Nanobody recognition of the Desulfotalea psychrophila ribonuclease P protein

A loop arginine was the most distinctive residue of the site on the target, the protein component of ribonuclease P from Desulfotalea psychrophila. All structures and binding effects described here were computed, and none was measured.

Target sequence: MERYRLPKTAFVRKGWEYDAVYRGGRRLHGVGFTIIYLLNSTENNRLGISVHRKLRGAVKRNRIKRIIRECFRLHRDIFPQKADIVFAVRPGFALSSPEQIRQAVGSLCGTPCGVCNEKA

Starting nanobody, numbered sequentially along the chain: DVQLVESGGGLVQAGGSLRLSCAASGFTLRYYVMYWGRQAPGKGREWVSGIDAKGRFAAYASSVKGRFTISRDNAKNTLYLQMNNLKPEDTALYYCARERPISYYDDDDDDFHWGQGTQVTVSS

In silico complex, binder last:
Amino acid sequence: MERYRLPKTAFVRKGWEYDAVYRGGRRLHGVGFTIIYLLNSTENNRLGISVHRKLRGAVKRNRIKRIIRECFRLHRDIFPQKADIVFAVRPGFALSSPEQIRQAVGSLCGTPCGVCNEKA
Amino acid sequence: DVQLVESGGGLVQAGGSLRLSCAASGFTLRYYVMYWGRQAPGKGREWVSGIDAKGRFAAYASSVKGRFTISRDNAKNTLYLQMNNLKPEDTALYYCARERPISYYDDDDDDFHWGQGTQVTVSS
Repeated sequence: MERYRLPKTAFVRKGWEYDAVYRGGRRLHGVGFTIIYLLNSTENNRLGISVHRKLRGAVKRNRIKRIIRECFRLHRDIFPQKADIVFAVRPGFALSSPEQIRQAVGSLCGTPCGVCNEKA
Repeated sequence: DVQLVESGGGLVQAGGSLRLSCAASGFTLRYYVMYWGRQAPGKGREWVSGIDAKGRFAAYASSVKGRFTISRDNAKNTLYLQMNNLKPEDTALYYCARERPISYYDDDDDDFHWGQGTQVTVSS
């Protein structure tokens, strides 16, 4: 694996892909965010980001997306593996750096996919 | 029936400390992200702090960071907020909250079960 920058294939992009994750995915609930993941049939995980509409401002929304993508790029292994992932940013999101996101995500699972609990 | 009962509020002088408690019943606390929020007179409810289910990660609003500490005791089904160096601006009704089960994509209305609140009044 030669490259560090994420290719387009590392992302969930199409609406129906997001819908599939929402309908069938498992939930990991963090402080101000939810990770929703659906196992896929590939070796790689993919990241999609959804920012809640109550979090307003293009600059703020883009900064949130940037730090989440950076965390995924640097620490891909702490996220659910072999899965399509939607990182749903919710009201109350207070994380401002990739390291804070790494700590928050790491606390939810600590291991690759299939380990994390989900509660109704 | 989910119930959240806050206690520990009161009148305190600026610079003082209070420890709020939130007793949970009707559910097992250890499975849920828990939050504290507050509402000052004439203002909307604002987020203060949150803590993940295992208590390994906590986040704070910038206005309270370094002064407030959220914690949980899952064995006692109780959430806490230690508030130090209190300021008049911290005067508010303080609520604990549990996230409601996620329905879907954009769950924008009542994302939380809120308690009834405990009043904190900080005199100058």

This arginine, target Arg90, formed salt bridges with Glu99 and Asp111 in the binder's CDR3. Binder Val33 and Tyr35 covered target residues His29 to Gly32, framework Trp47 lay against target Pro91 and Gly92, and CDR2 met the target helix bearing Ser107. Each variant was built on the reference, meaning the best design so far, and compared with it.

Variant 1 introduced A53R/K54R/R56N/S103T. Binder Ala53 and Lys54 had no lasting contacts, while Arg56 and Ser103 grazed target Ser107 and Arg27, respectively. The variant outperformed the starting design in silico and became the reference. The new Arg53 rested against target His29, and the binder's Arg100 backbone hydrogen-bonded to target Arg90. A longer side chain reaching the histidine may have helped, although no mutation was isolated.

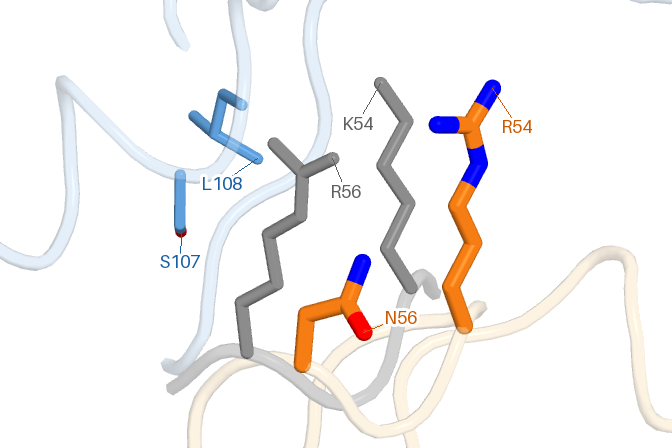
K54R/R56N near target Ser107 and Leu108, with old side chains in gray, new ones in orange and target residues in blue. These views use one predicted model apiece and draw its polar contacts as dashes; the text counts only contacts that most of the models share.

Variant 2 carried R53S/R54K/E99D/I102V. Binder Arg53 had contacted target His29, Glu99 had paired with target Arg90, and Ile102 had lain against target Tyr22 and Arg90, whereas Arg54 was free. The combination was predicted to be strongly deleterious and was discarded. Ser53 lost the histidine, although Asp99 kept the salt bridge and Val102 gained neighbours. Binder Arg100 exchanged its backbone bond for a close approach of its positive charge to target Arg90, a possible but unproven cost.

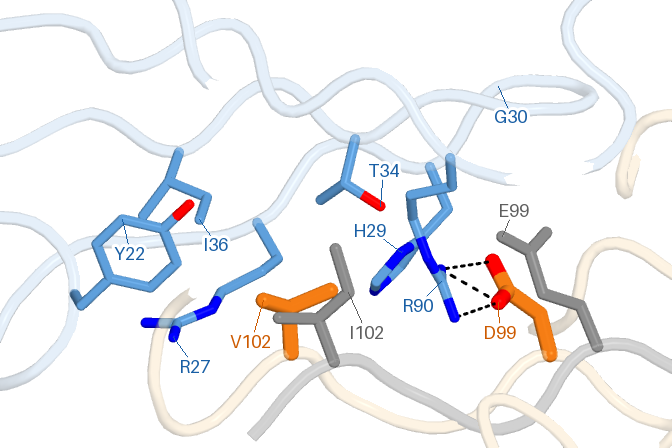
I102V/E99D with target residues including Tyr22, Thr34, Ile36 and Arg90.

In variant 3, Y31N/R53K/I102V/F112Y replaced the unengaged Tyr31 and the binder residues touching target His29 (Arg53), Tyr22 and Arg90 (Ile102), and Pro91 (Phe112). The set was predicted to be neutral, and the reference stood. Lys53 still reached the histidine, suggesting that another long, basic side chain could serve, and Tyr112 added a hydrogen bond to the target Pro91 backbone.

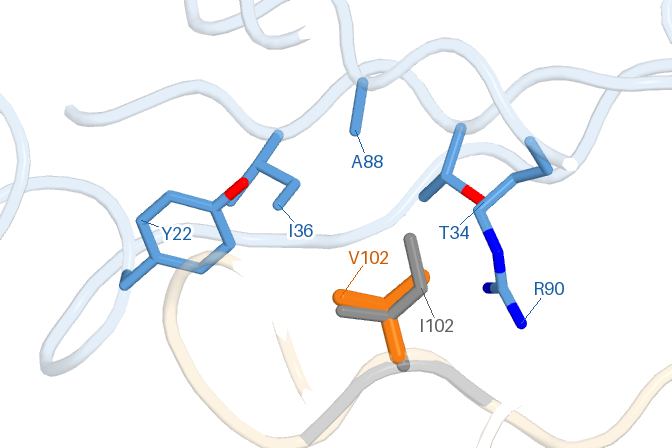
I102V among target Tyr22, Thr34, Ile36, Ala88 and Arg90.

Variant 4, R100W/F112Y, altered binder Arg100, whose backbone bonded to target Arg90, and Phe112, which lay on target Pro91. The modelled interface deteriorated sharply, and neither mutation was kept. Trp100 preserved the backbone bond and Tyr112 again bonded to the proline, so the local contacts did not explain the loss. Since F112Y had appeared in a neutral variant, the bulky tryptophan was the likelier cause.

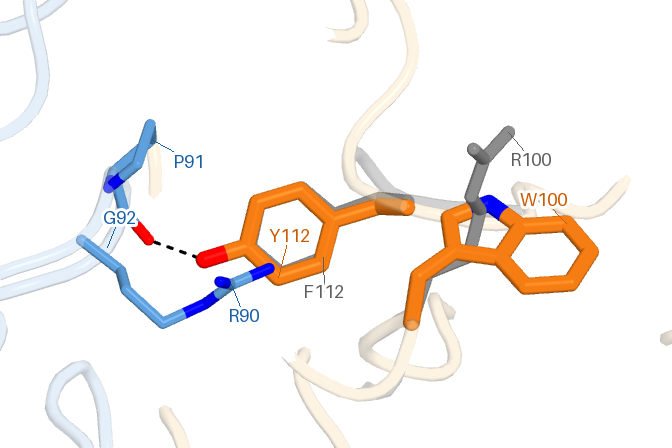
F112Y/R100W beside target Arg90, Pro91 and Gly92.

Variant 5 combined Y35W/E99W/I102D/Y104Q. Binder Tyr35 had covered target Val31 and bonded to the Gly32 backbone, Glu99 and Ile102 had engaged target Arg90, and Tyr104 had brushed target Tyr22. The mutations were predicted to be severely damaging and were dropped. The nanobody could not be placed reliably, leaving no contacts to interpret. Replacing both a hydrogen-bonding tyrosine and the arginine's acidic partner with tryptophan plausibly disrupted the fit.

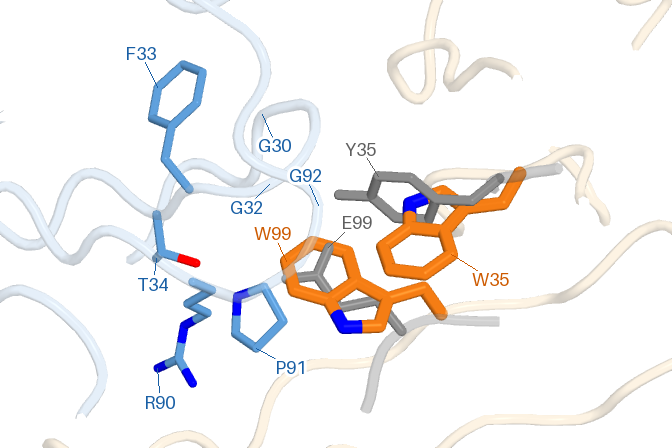
E99W/Y35W with target residues including Gly30, Gly32, Thr34 and Arg90.

Variant 6 comprised Y31D/V33T/I102V/D111F. Binder Tyr31 had been free, Val33 had spanned target His29 to Val31, Ile102 had touched target Tyr22 and Arg90, and Asp111 had bonded to target His52. The changes were predicted to be tolerated without benefit and were not retained. Asp31 paired with target Lys119, Thr33 bonded to the target Gly30 backbone, and Phe111 spread across target His52, Lys54, Arg90 and Pro91. Packing lost by binder Tyr35, Trp47 and Phe57 may have offset these gains.

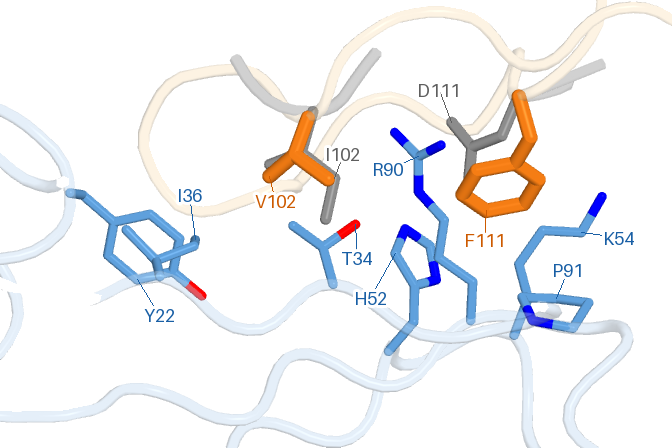
I102V/D111F with target residues including Thr34, His52, Lys54 and Arg90.

In variant 7, R30S/D52T/F112Y replaced binder Arg30, which had no steady partner, Asp52, which skimmed target Val31 and Ser107, and Phe112, which touched target Pro91. The modelled interface improved, making this the reference. The new side chains made little contact themselves, but binder Arg53 now hydrogen-bonded to target His29, and binder Asn56 and Phe57 engaged target Ser107. An uncharged threonine may have let CDR2 settle better beside the target helix, though the other mutations could have contributed.

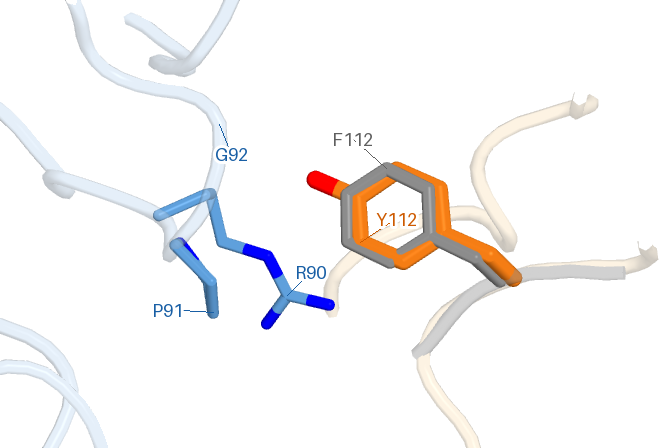
F112Y next to target Arg90, Pro91 and Gly92.

Variant 8, I102G/Y112I, removed the binder isoleucine resting on target Arg90 and the tyrosine lightly touching target Arg90 to Gly92. It underperformed in silico and was set aside. Neither new residue held a contact, the nanobody shifted, and binder Arg53 lost its hydrogen bond to target His29. One or both of the replaced side chains probably helped to seat CDR3.

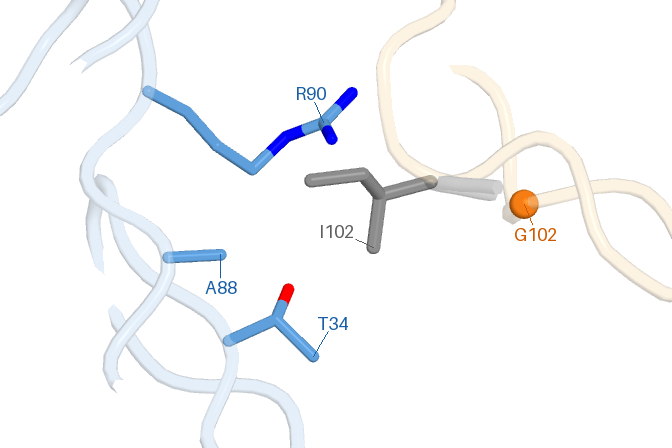
I102G near target Thr34, Ala88 and Arg90.

Variant 9 introduced T52N/R53P/R54K/I102V. Binder Thr52 had loosely met target His29, Val31, Ser107 and Leu108, Arg53 had bonded to the histidine, Arg54 had been free, and Ile102 had touched target Arg90. The set was predicted to destabilize the complex greatly and was rejected. No dependable binding geometry emerged. Proline, which restricts the backbone and cannot donate a hydrogen bond, may have distorted CDR2, but its effect was not separable.

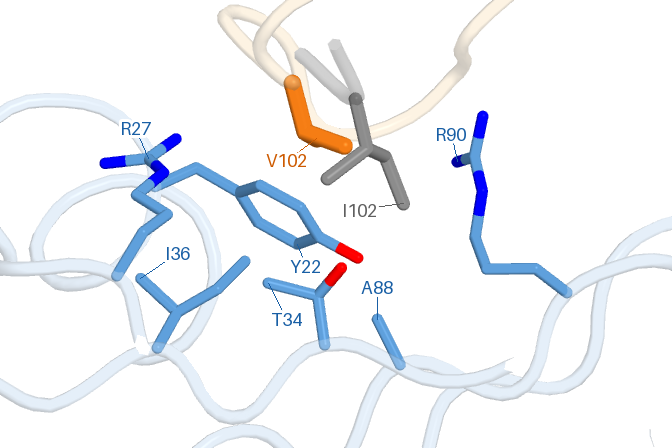
I102V with target residues including Tyr22, Arg27, Thr34 and Arg90.

Variant 10, I102V/Y112F, shortened the binder side chain lying on target Arg90 and removed the hydroxyl from the ring bordering target Pro91. The pair was predicted to be neutral, leaving the reference unchanged. Val102 contacted target Tyr22, Thr34, Ile36 and Arg90 and bonded through its backbone to target Arg27, while Phe112 grazed the proline. Both conservative exchanges appeared acceptable, although the extra contacts brought no net gain.

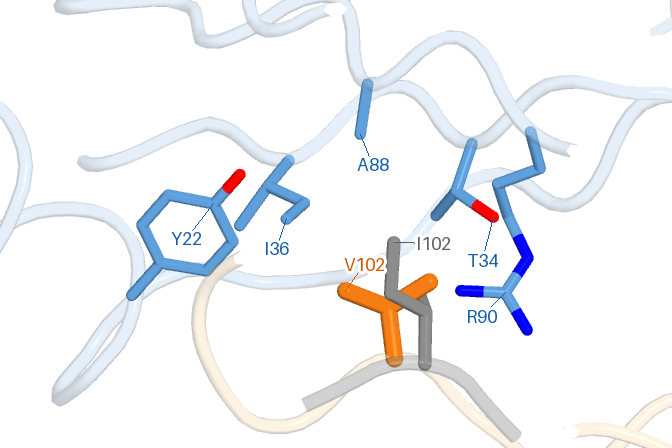
I102V alongside target Tyr22, Thr34, Ile36, Ala88 and Arg90.

Variant 11 carried T52F/F57Y/D107L. Binder Thr52 had sat near target Val31 and Ser107, Phe57 had covered target Gln103, Ala104 and Ser107, and Asp107 had brushed target His52 and Arg53. It underperformed by a wide margin in silico and was abandoned. With no trustworthy placement of the nanobody, crowding of CDR2 by a large ring at position 52 remained only a conjecture.

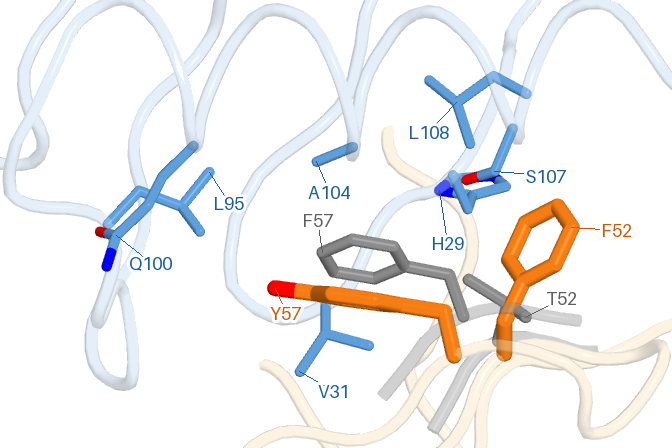
F57Y/T52F with target residues including His29, Val31, Ala104 and Ser107.

In variant 12, L29F/R53S/E99D/I102V changed the binder's unengaged Leu29, its partner for target His29 (Arg53), and its partners for target Arg90 (Glu99 and Ile102). The modelled interface held about level, and the reference remained. Ser53 lost the histidine, Asp99 kept the salt bridge, and binder Arg100 again approached target Arg90. Those features alone therefore could not explain variant 2, which had R54K, lacked L29F and came from an earlier reference.

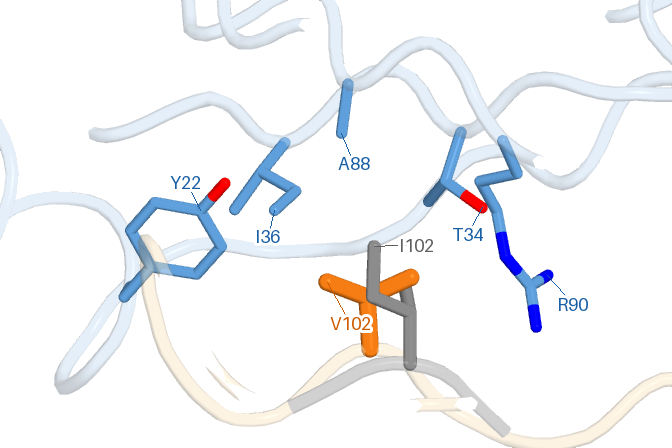
I102V and the surrounding target Tyr22, Thr34, Ile36, Ala88 and Arg90.

Variant 13, R100G/I102V, altered binder Arg100, which only skirted target Arg90, and Ile102, which leaned on it. The pair was predicted to be slightly beneficial and was carried forward. The backbones of binder Gly100 and Pro101 both hydrogen-bonded to target Arg90, while Val102 touched target Thr34 and Arg90. Glycine may have allowed the loop to close around the arginine while removing a neighbouring positive charge.

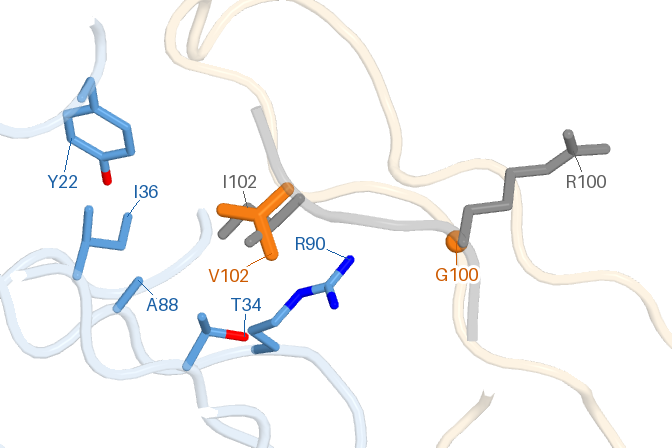
I102V/R100G near target Tyr22, Thr34, Ile36, Ala88 and Arg90.

Variant 14 combined V33T/T52D/R54K. Binder Val33 had covered target His29 to Val31, Thr52 had lightly touched the same stretch, and Arg54 had lacked a stable partner. The mutations were predicted to be highly deleterious and were not adopted. Thr33 bonded to the target His29 backbone, but binder Arg53 and Asn56 lost their hydrogen bonds to target His29 and Ser107. Those bonds had arrived in variant 7, consistent with Thr52 supporting them, although V33T and R54K could not be excluded.

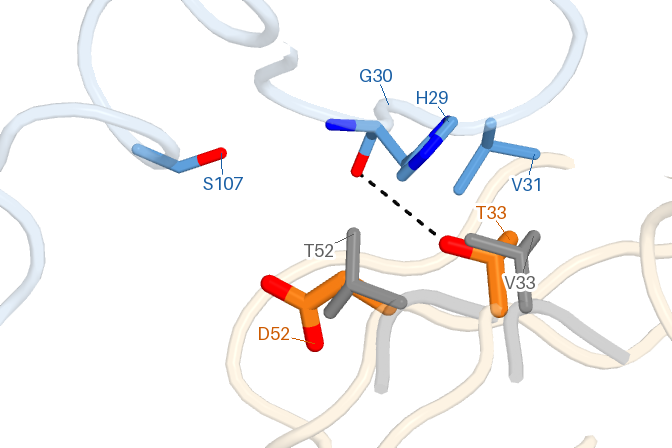
V33T/T52D beside target His29, Gly30, Val31 and Ser107.

Variant 15, R53L/D109E, replaced binder Arg53, bonded to target His29, and Asp109, which lay against target Lys54. It was predicted to destabilize the complex and was discarded. Leu53 made only glancing contacts, Glu109 held none, and binder Glu99 lost its salt bridge to target Arg90. That more distant loss suggested a rearrangement, which either mutation could have caused.

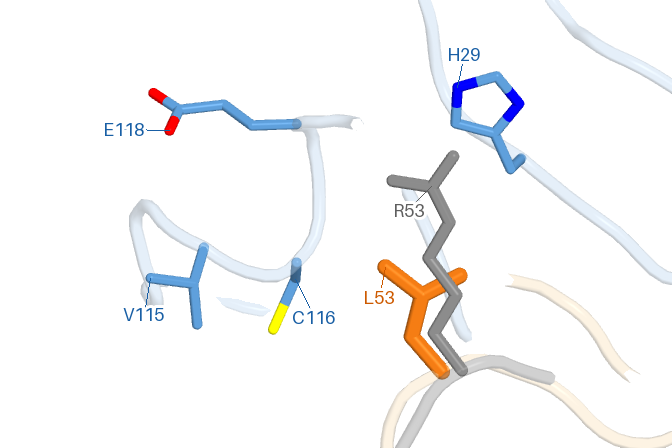
R53L near target His29, Val115, Cys116 and Glu118.

The best design overall was variant 13, which carried R30S/D52T/A53R/K54R/R56N/R100G/I102V/S103T/F112Y. It far outperformed the starting nanobody in silico, although its interface was predicted with only moderate confidence.

Final sequence: DVQLVESGGGLVQAGGSLRLSCAASGFTLSYYVMYWGRQAPGKGREWVSGITRRGNFAAYASSVKGRFTISRDNAKNTLYLQMNNLKPEDTALYYCAREGPVTYYDDDDDDYHWGQGTQVTVSS

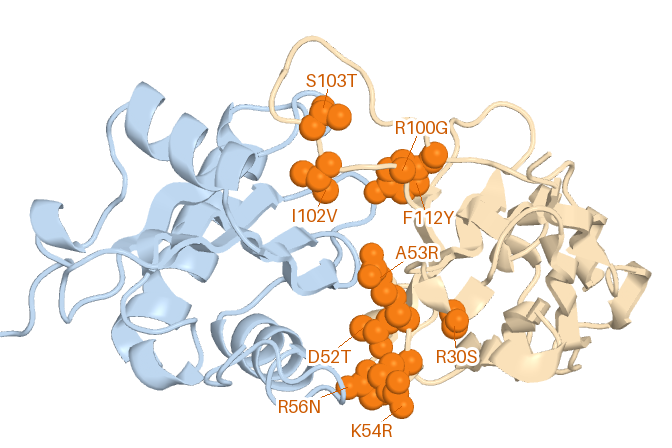
The final complex, with the target in pale blue, the binder in pale orange and side chains that differ from the start as orange spheres.

Taken together, the predictions favored a binder that surrounded target Arg90 with an acid at position 99, backbone hydrogen bonds from Gly100 and Pro101, a branched aliphatic residue at 102 and an aromatic ring at 112. Binder Val33, Tyr35 and Trp47 supplied packing around target Val31 and Pro91. In CDR2, the favored arrangement was a small, uncharged Thr52, a long basic residue at 53 facing target His29 (though serine was once tolerated), and Asn56 and Phe57 against the target helix. The predictions argued against tryptophan at binder positions 35, 99 or 100, phenylalanine at 52, proline or leucine at 53, and glycine or aspartate at 102. Every variant restoring binder Lys54 also fared much worse, for no reason evident in its contacts. Because mutations always came in groups, each of these preferences remained an inference.